# Designing a minibinder for a Helicobacter pylori restriction endonuclease

The target is a restriction endonuclease from Helicobacter pylori, or possibly one domain of it.

Target sequence: MLNAIDGVINDGIIHDEYDIMTKSGVSFEVKTARKGRTNNTFQFNGINPRYNYDFLICLGVCEDQLLYRIFKKDKIHYIHKERKYFMKQNEFKKQLVPMNPDNQVNYKLTLNLKELKEITNLIKELERVLGLD

Starting binder: MSESDEDREEALAIALAILRAAFQELMDDSDDDRDDDKNKKKQREKFISRFEEKFEKALERFLRRIRKEAD

Predicted complex (target, then binder):
Amino acid sequence: MLNAIDGVINDGIIHDEYDIMTKSGVSFEVKTARKGRTNNTFQFNGINPRYNYDFLICLGVCEDQLLYRIFKKDKIHYIHKERKYFMKQNEFKKQLVPMNPDNQVNYKLTLNLKELKEITNLIKELERVLGLD
Amino acid sequence: MSESDEDREEALAIALAILRAAFQELMDDSDDDRDDDKNKKKQREKFISRFEEKFEKALERFLRRIRKEAD
């Protein structure tokens, strides 16, 4: 069981463009955030929309629960007229905000509590998005 | 039949890999702090300890779910 986990987890701490590669070649970028103290939001930093990964998974950490949301990378759209990136997936639409306005390399995405799901749903959702069901 | 079991094991492995990557990211943030802020360091250590407990519980939930679906 641990060997299977090692076979899925990337073999190094630093991959340039993704954190995890599945056996079938699907890649994930993982971002983690703690809940903000005043407004039930999570700020996911260090998102690079130009890197080559298939999914972005945002993991939210609260005192008593773990939350998540999976986004398809190809649902990040650059709107040329506004010079802005947006995550547009189904009913979800939010701007990726530059972490440094003078250097637009890394972006942040802020999610509400209600935009995240409890971690207990993760396995079924992974089965669905990977076509394993 | 065994194909369904392999798919469930792969989804579990990916979920555990995701949780492990998240844990490593939190540990890296802890290492970047300056020692001058002792209260901030104490809060991070407490948070990391709670995260380790939740990680273990998340693994238990995943294993229970896989076991029920095999039934």

All structures and outcomes here are computed predictions, untested by experiment.

## Trial 1

What do R50→Y and E69→N do in the binder's second helix? The starting design has no reliably modelled position on the target, so neither residue has known partners.

The pair is predicted to be neutral. The binder still cannot be placed, and the starting design remains the parent, the best design so far and the basis for the next trial.

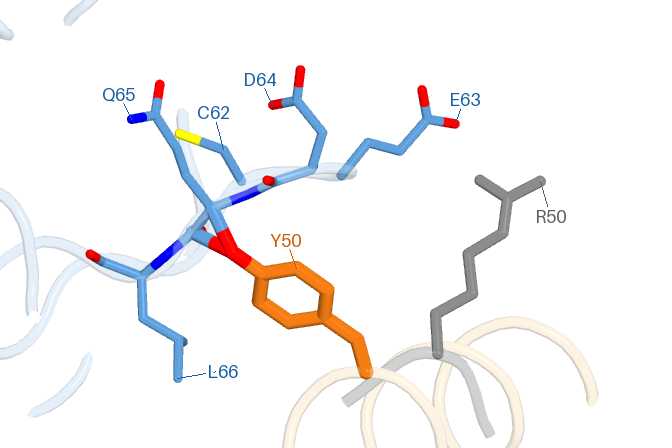
R50→Y is shown with target residues C62 to L66, with the old side chain gray, the new one orange and the target's residues blue. Only one of the repeated predictions is pictured each time, with dashes for its possible hydrogen bonds; some don't hold up in repeat predictions, and the text doesn't count them.

## Trial 2

What happens with A22→S and D29→Q in the first helix, where the parent's contacts are equally uncertain?

Predicted affinity rises, and this design becomes the parent. The binder now settles into place: its S22 hydrogen-bonds to target T32 and rests against T32 and L59, while its Q29 grazes T32. The small hydroxyl may help position the helix, although removing the aspartate's charge could also matter.

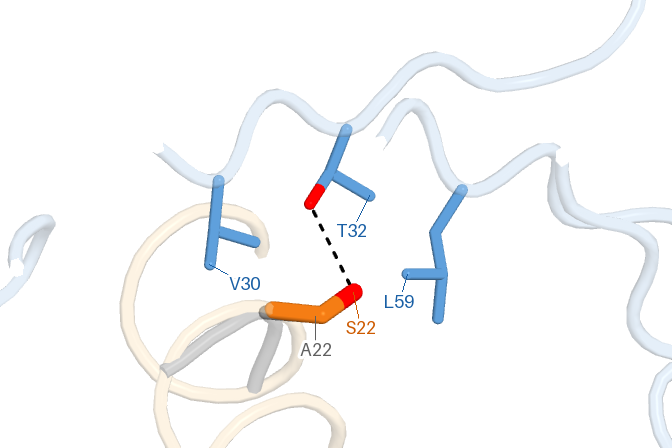
A22→S is shown with target V30, T32 and L59.

## Trial 3

How does the first helix take D7→E, R8→K and I18→M? Binder D7 lies against target L132, R8 forms a salt bridge with target E127, and I18 nestles among target I20, V30, I57 and L126.

This is expected to be a much weaker binder, so the parent stays. The variant can no longer be placed reliably. Flexible methionine may fit the hydrophobic patch less well than branched isoleucine, but the other replacements could share the blame.

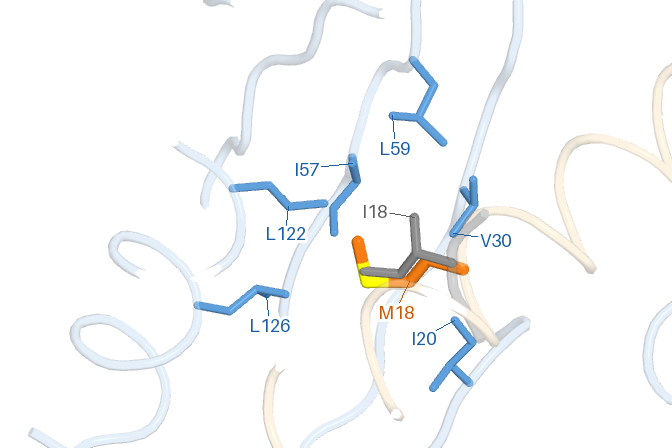
I18→M is shown with target I20, V30, I57, L59, L122 and L126.

## Trial 4

What follows from F47→E and K54→L in the second helix? Binder F47 only brushes target R34, and K54 has no consistent partner.

The pair is predicted to improve binding and is carried forward. E47 forms a salt bridge with target R34, and L54 lies against target D64, Q65 and L66. Binder F62 also gains contact with target I119 and L122. Charge pairing and added nonpolar packing may both help seat this helix.

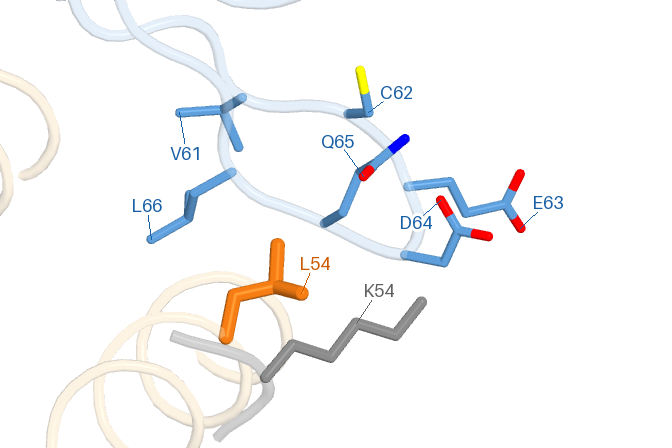
K54→L is shown with target V61 to L66, with the old binder overlaid on the new pose.

## Trial 5

What is the effect of A21→F and L26→T in the first helix? Binder A21 contacts target V30, while L26 leans on target T32 and R34.

Predicted affinity falls, and the parent is kept. F21 meets target D19 and I20 instead of V30, and T26 only skims target T32. Elsewhere, contacts are both gained and lost, with binder E25 leaving target T32. The bulky ring may shift the helix, or threonine may be too short to stand in for leucine.

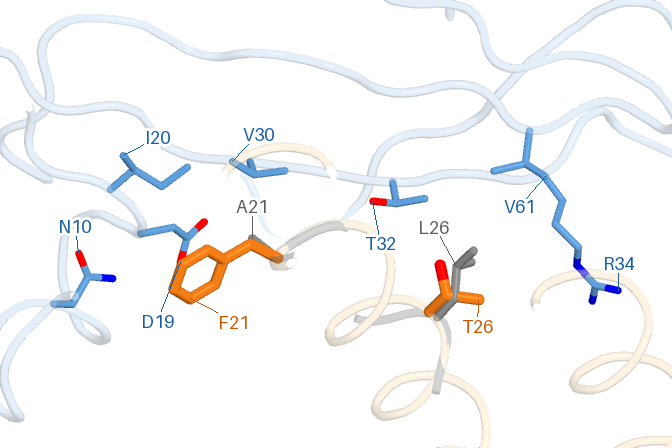
A21→F and L26→T are shown with target D19, I20, V30, T32 and R34.

## Trial 6

How do A13→E, A21→K and S30→I fare in the first helix? Binder A13 lightly touches target I5, D6 and V8, A21 contacts target V30, and S30 hydrogen-bonds to target R34.

The result is expected to be a much stronger binder and becomes the parent. K21 keeps the V30 contact and adds a salt bridge to target D19, while E13 and I30 just reach target K23 and R34, respectively. Binder E10 gains a hydrogen bond to the target's K23 backbone, L26 meets target V61, and D33 pairs with target R34, though some packing by binder L12 and I18 is lost. The benefit may be spread across these adjustments.

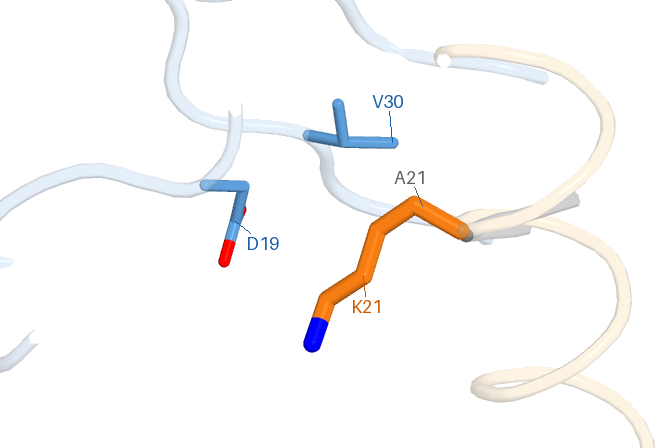
A21→K is shown with target D19 and V30.

## Trial 7

What comes of I14→F and E25→S in the first helix? Binder I14 sits among target I20, T22, F28 and L126. Binder E25 forms a salt bridge with target K31 and hydrogen-bonds to target T32, including its backbone.

Together they are predicted to impair binding, and neither is kept. F14 additionally reaches target L130, but S25 retains only a faint contact with T32. Binder E10 loses target K23, and I18 loses target I20. Serine is probably too short for glutamate's polar contacts, and the ring may also crowd its neighbours.

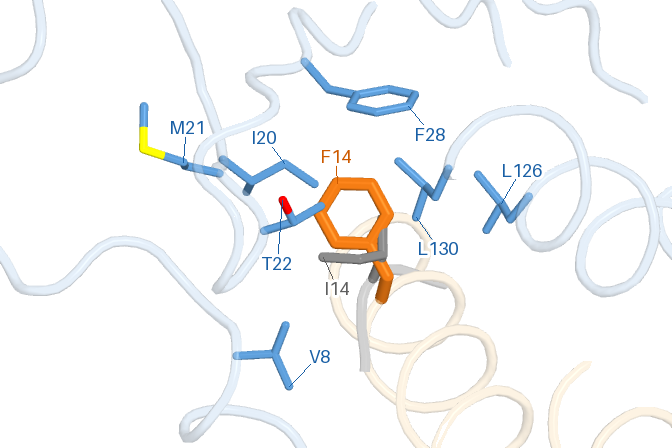
I14→F is shown with target I20, T22, F28, L126 and L130.

## Trial 8

What if R8→K in the first helix accompanies L54→A in the second? Binder R8 grazes target E127, and L54 rests on target D64, Q65 and L66.

The combination is predicted to be deleterious, so the parent stands. K8 still grazes E127, whereas A54 contacts only target E63. The binder's I18 and L19 gain packing, but its L26, E47 and R61 lose contacts. Shortening the leucine is the likelier cause, since alanine cannot cover the same surface.

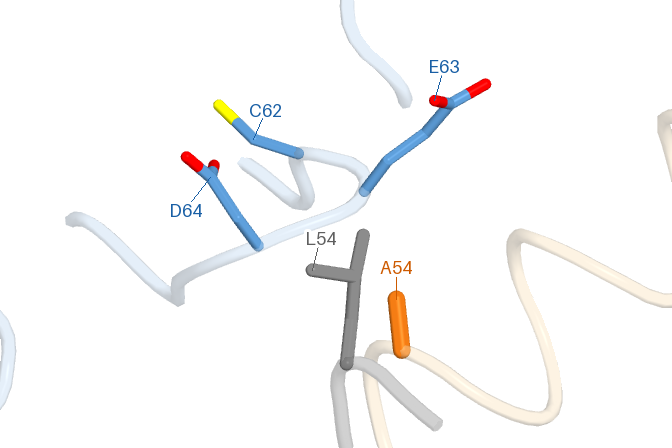
L54→A is shown with target C62, E63 and D64, with the old binder overlaid on the new pose.

## Trial 9

How does the first helix respond to A17→V, I18→P and S22→F? Binder A17 contacts target I20, and I18 contacts target I20, I57 and L126. Binder S22 hydrogen-bonds to target T32 and touches target L59.

Predicted affinity falls sharply, and all three are discarded. No dependable binding arrangement remains. Proline lacks the backbone NH that a helix uses for hydrogen bonding and probably distorts this one, while phenylalanine may not fit the space serine occupied.

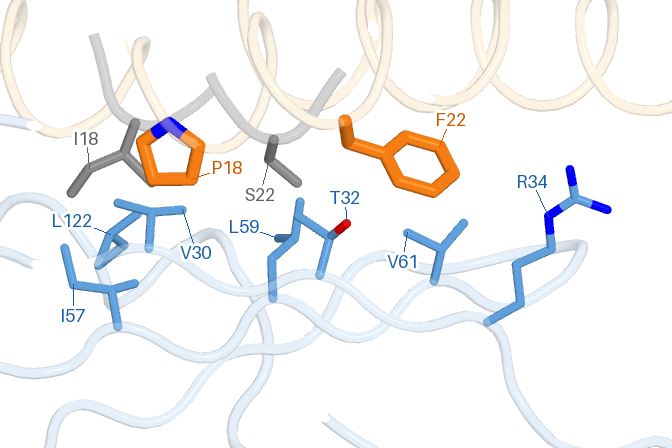
I18→P and S22→F are shown with target V30, T32, I57, L59 and V61.

## Trial 10

What do L63→V and R65→E change in the second helix? Binder L63 has no lasting target contact, and R65 lies against target I123.

Predicted affinity is about the same, and the parent is retained. Neither new residue holds a contact with the target, and binder E10 loses its hydrogen bond to target K23. The arginine's contact therefore seems dispensable.

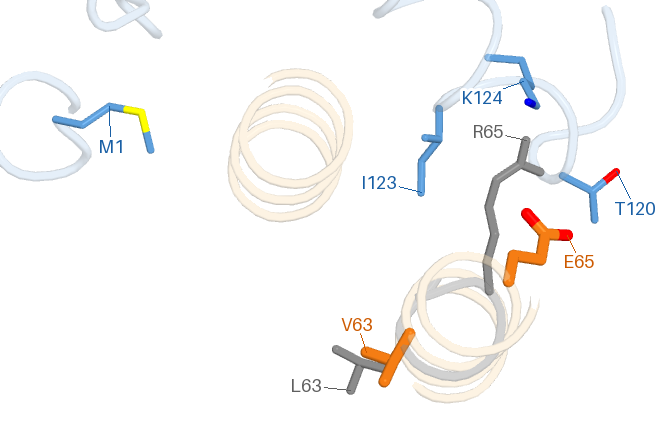
R65→E and L63→V are shown with target M1, T120, I123 and K124.

## Trial 11

Where do R20→Q and K21→N in the first helix lead? Binder R20 has no regular partner, while K21 touches target V30 and forms a salt bridge with target D19.

These replacements are predicted to be neutral and are not adopted. Q20 meets target L2, and N21 keeps V30 but loses D19. Either the salt bridge contributes little or the new contact offsets its loss.

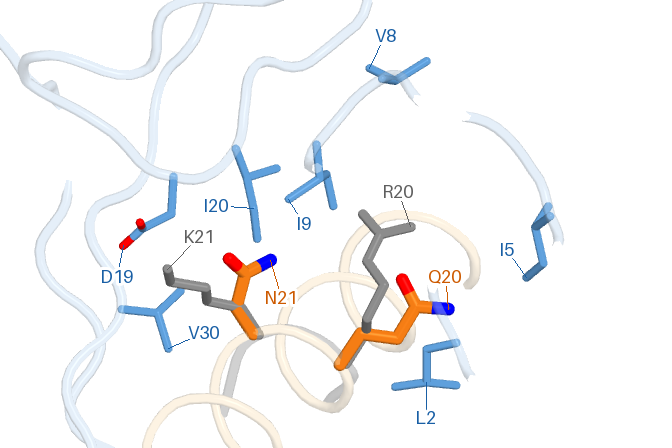
K21→N and R20→Q are shown with target L2, D19, I20 and V30.

## Trial 12

What about R20→G in the first helix with R61→A in the second? Binder R20 makes no persistent contact, and R61 rests on target T120.

Expected binding strength hardly changes, leaving the parent in place. G20 brushes target I5, A61 brushes target T120, and binder I18 gains target L59. Neither arginine appears essential to the interface.

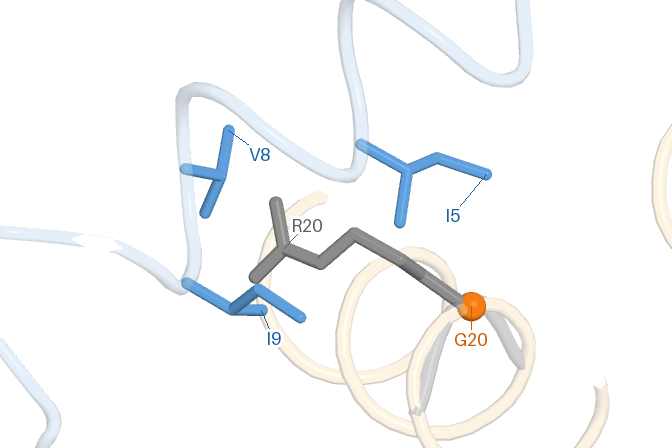
R20→G is shown with target I5, V8 and I9.

## Trial 13

How do A11→V and I14→L play out in the first helix? Binder A11 lightly touches target I123, L126, E127 and L132, while I14 sits among target I20, T22, F28 and L126.

The pair is predicted to be beneficial, giving a new parent. V11 presses against target I123 and E127, and L14 adds target L130 to isoleucine's partners. Binder E10 trades its hydrogen bond with target K23 for bonds to target T22 and the S24 backbone, while binder A15 loses target L122. Modest changes in nonpolar shape plausibly fill this surface more closely, though neither replacement is tested alone.

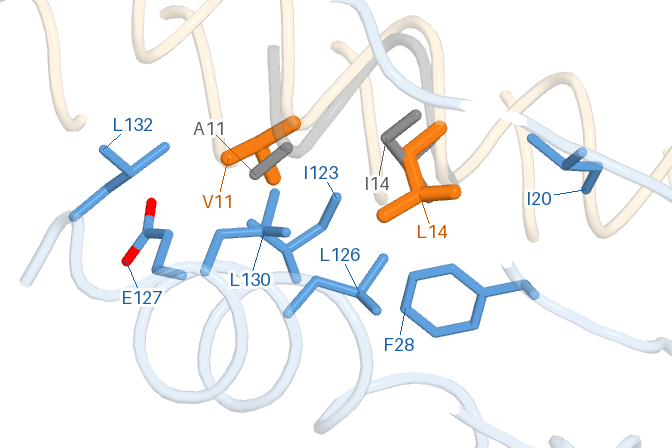
I14→L and A11→V are shown with target I20, F28, I123, L126, E127 and L130.

## Trial 14

What results from E47→Y and R61→L in the second helix? Binder E47 has a salt bridge to target R34, and R61 contacts target T120.

Predicted affinity holds roughly level, so the parent continues. Y47 hydrogen-bonds to R34, and L61 only skims T120. The target's arginine seems to accept an uncharged polar partner here.

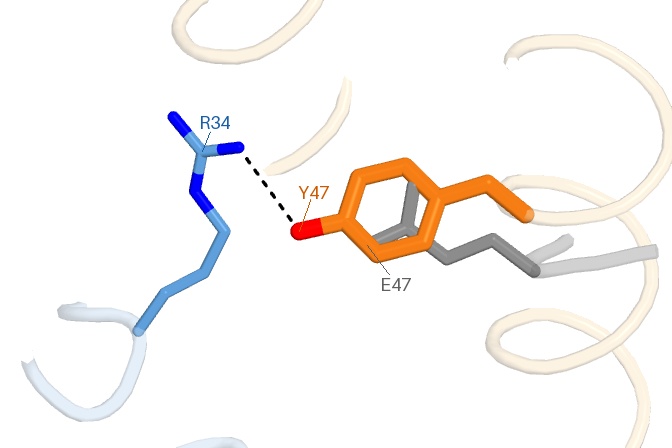
E47→Y is shown with target R34.

## Trial 15

What happens when E25→Q in the first helix joins L54→Q in the second? Binder E25 hydrogen-bonds to target T32 but lies near target D19, another negative charge. Binder L54 covers target D64, Q65 and L66.

The pair is predicted to impair binding severely and is dropped. Q25 keeps the T32 hydrogen bonds and adds contacts with target V30 and K31, whereas Q54 retains only Q65. Binder L19 gains target I119, and E10 loses target L130. Because position 25 remains well connected, losing leucine's nonpolar packing is the more plausible cause.

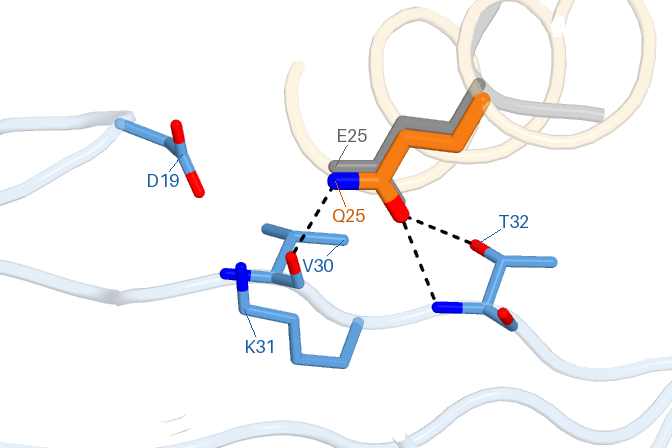
E25→Q is shown with target D19, V30, K31 and T32.

## Trial 16

How do L19→E and S22→G affect the first helix? Binder L19 grazes target L59 and L66, while S22 touches target T32 and L59 and hydrogen-bonds to T32.

The change is predicted to be neutral, and the parent stays. E19 has no stable partner, and G22 hydrogen-bonds to T32 through its backbone. The serine hydroxyl thus appears optional, and small size may matter more.

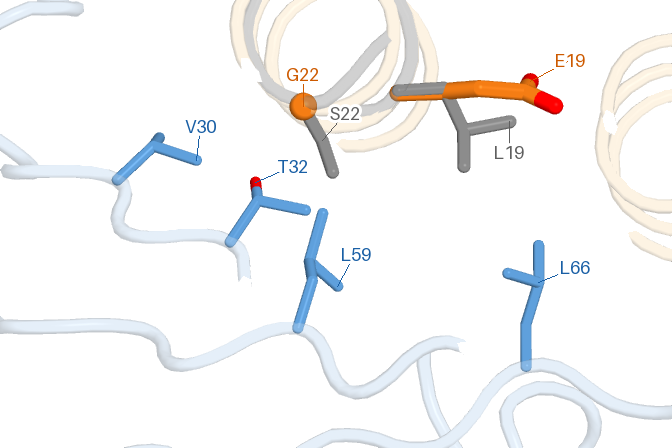
S22→G and L19→E are shown with target V30, T32, L59 and L66.

## Trial 17

What does D7→N in the first helix do alongside L54→Q in the second? Binder D7 touches target L132, and L54 lies along target D64, Q65 and L66.

This variant is expected to be a far weaker binder and is set aside. N7 keeps L132, but Q54 moves to target E63 and hydrogen-bonds to its backbone. Binder E10 loses its hold on target T22 and S24. L54→Q is shared with trial 15, which points to it as the cause without isolating it.

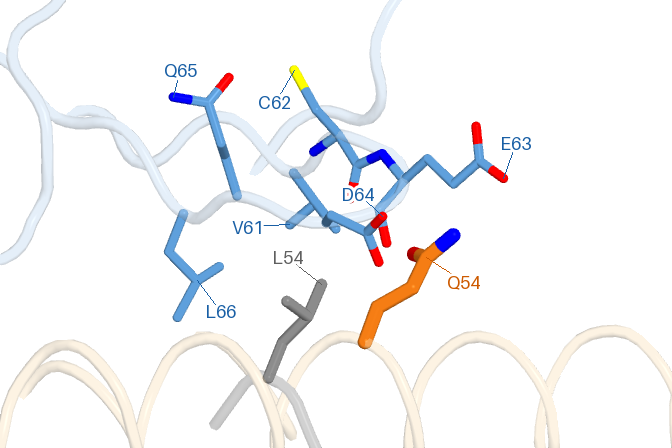
L54→Q is shown with target V61 to L66.

## Trial 18

What do E9→R in the first helix and R50→N in the second bring? Binder E9 has no settled target contact, and R50 just reaches target E63.

Predicted affinity is essentially unchanged, and the parent is kept. R9 finds no partner, N50 hydrogen-bonds to the E63 backbone, and binder E13 loses a salt bridge with target K23. These polar changes may cancel, or each may count for little.

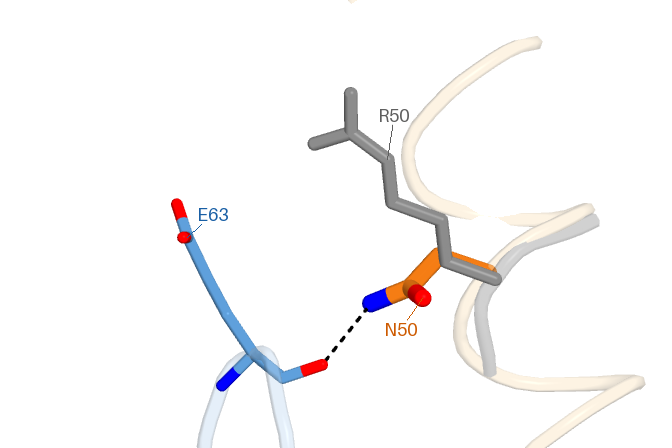
R50→N is shown with target E63.

## The resulting design

The best design comes from trial 13 and is expected to be a much stronger binder than the start. It carries A11→V, A13→E, I14→L, A21→K, A22→S, D29→Q, S30→I, F47→E and K54→L.

Final binder: MSESDEDREEVLELALAILRKSFQELMDQIDDDRDDDKNKKKQREKEISRFEELFEKALERFLRRIRKEAD

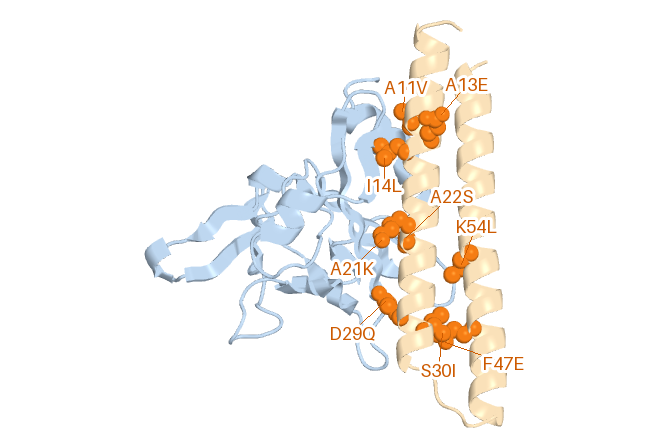
The whole complex is shown with the target pale blue, the binder pale orange and the side chains that differ from the start as orange spheres.

## What this target wants from a binder

Every trial combines replacements, so preferences at single positions are inferred. The predictions favor an aliphatic face on the binder's first helix, with V11, L14 and I18 covering target I20, F28, I57, L59, I123, L126 and L130. On the second helix they favor leucine at position 54, against target D64, Q65 and L66. Binder F51, F55 and F62 extend the packing but are never varied.

Around this core, the favored designs have a small residue at binder position 22 and hydrogen bonds from E10 to target T22 and S24 and from E25 to target T32. Binder L26 rests on target R34 and V61, while D33 and a glutamate or tyrosine at 47 give R34 polar partners. Lysine or asparagine serves at binder position 21, and positions 9, 19, 20, 50, 61, 63 and 65 appear tolerant.

The predictions argue most consistently against a short or polar side chain at binder position 54. They also disfavor designs carrying proline or methionine at 18, phenylalanine at 14, 21 or 22, or shorter side chains at 25 and 26.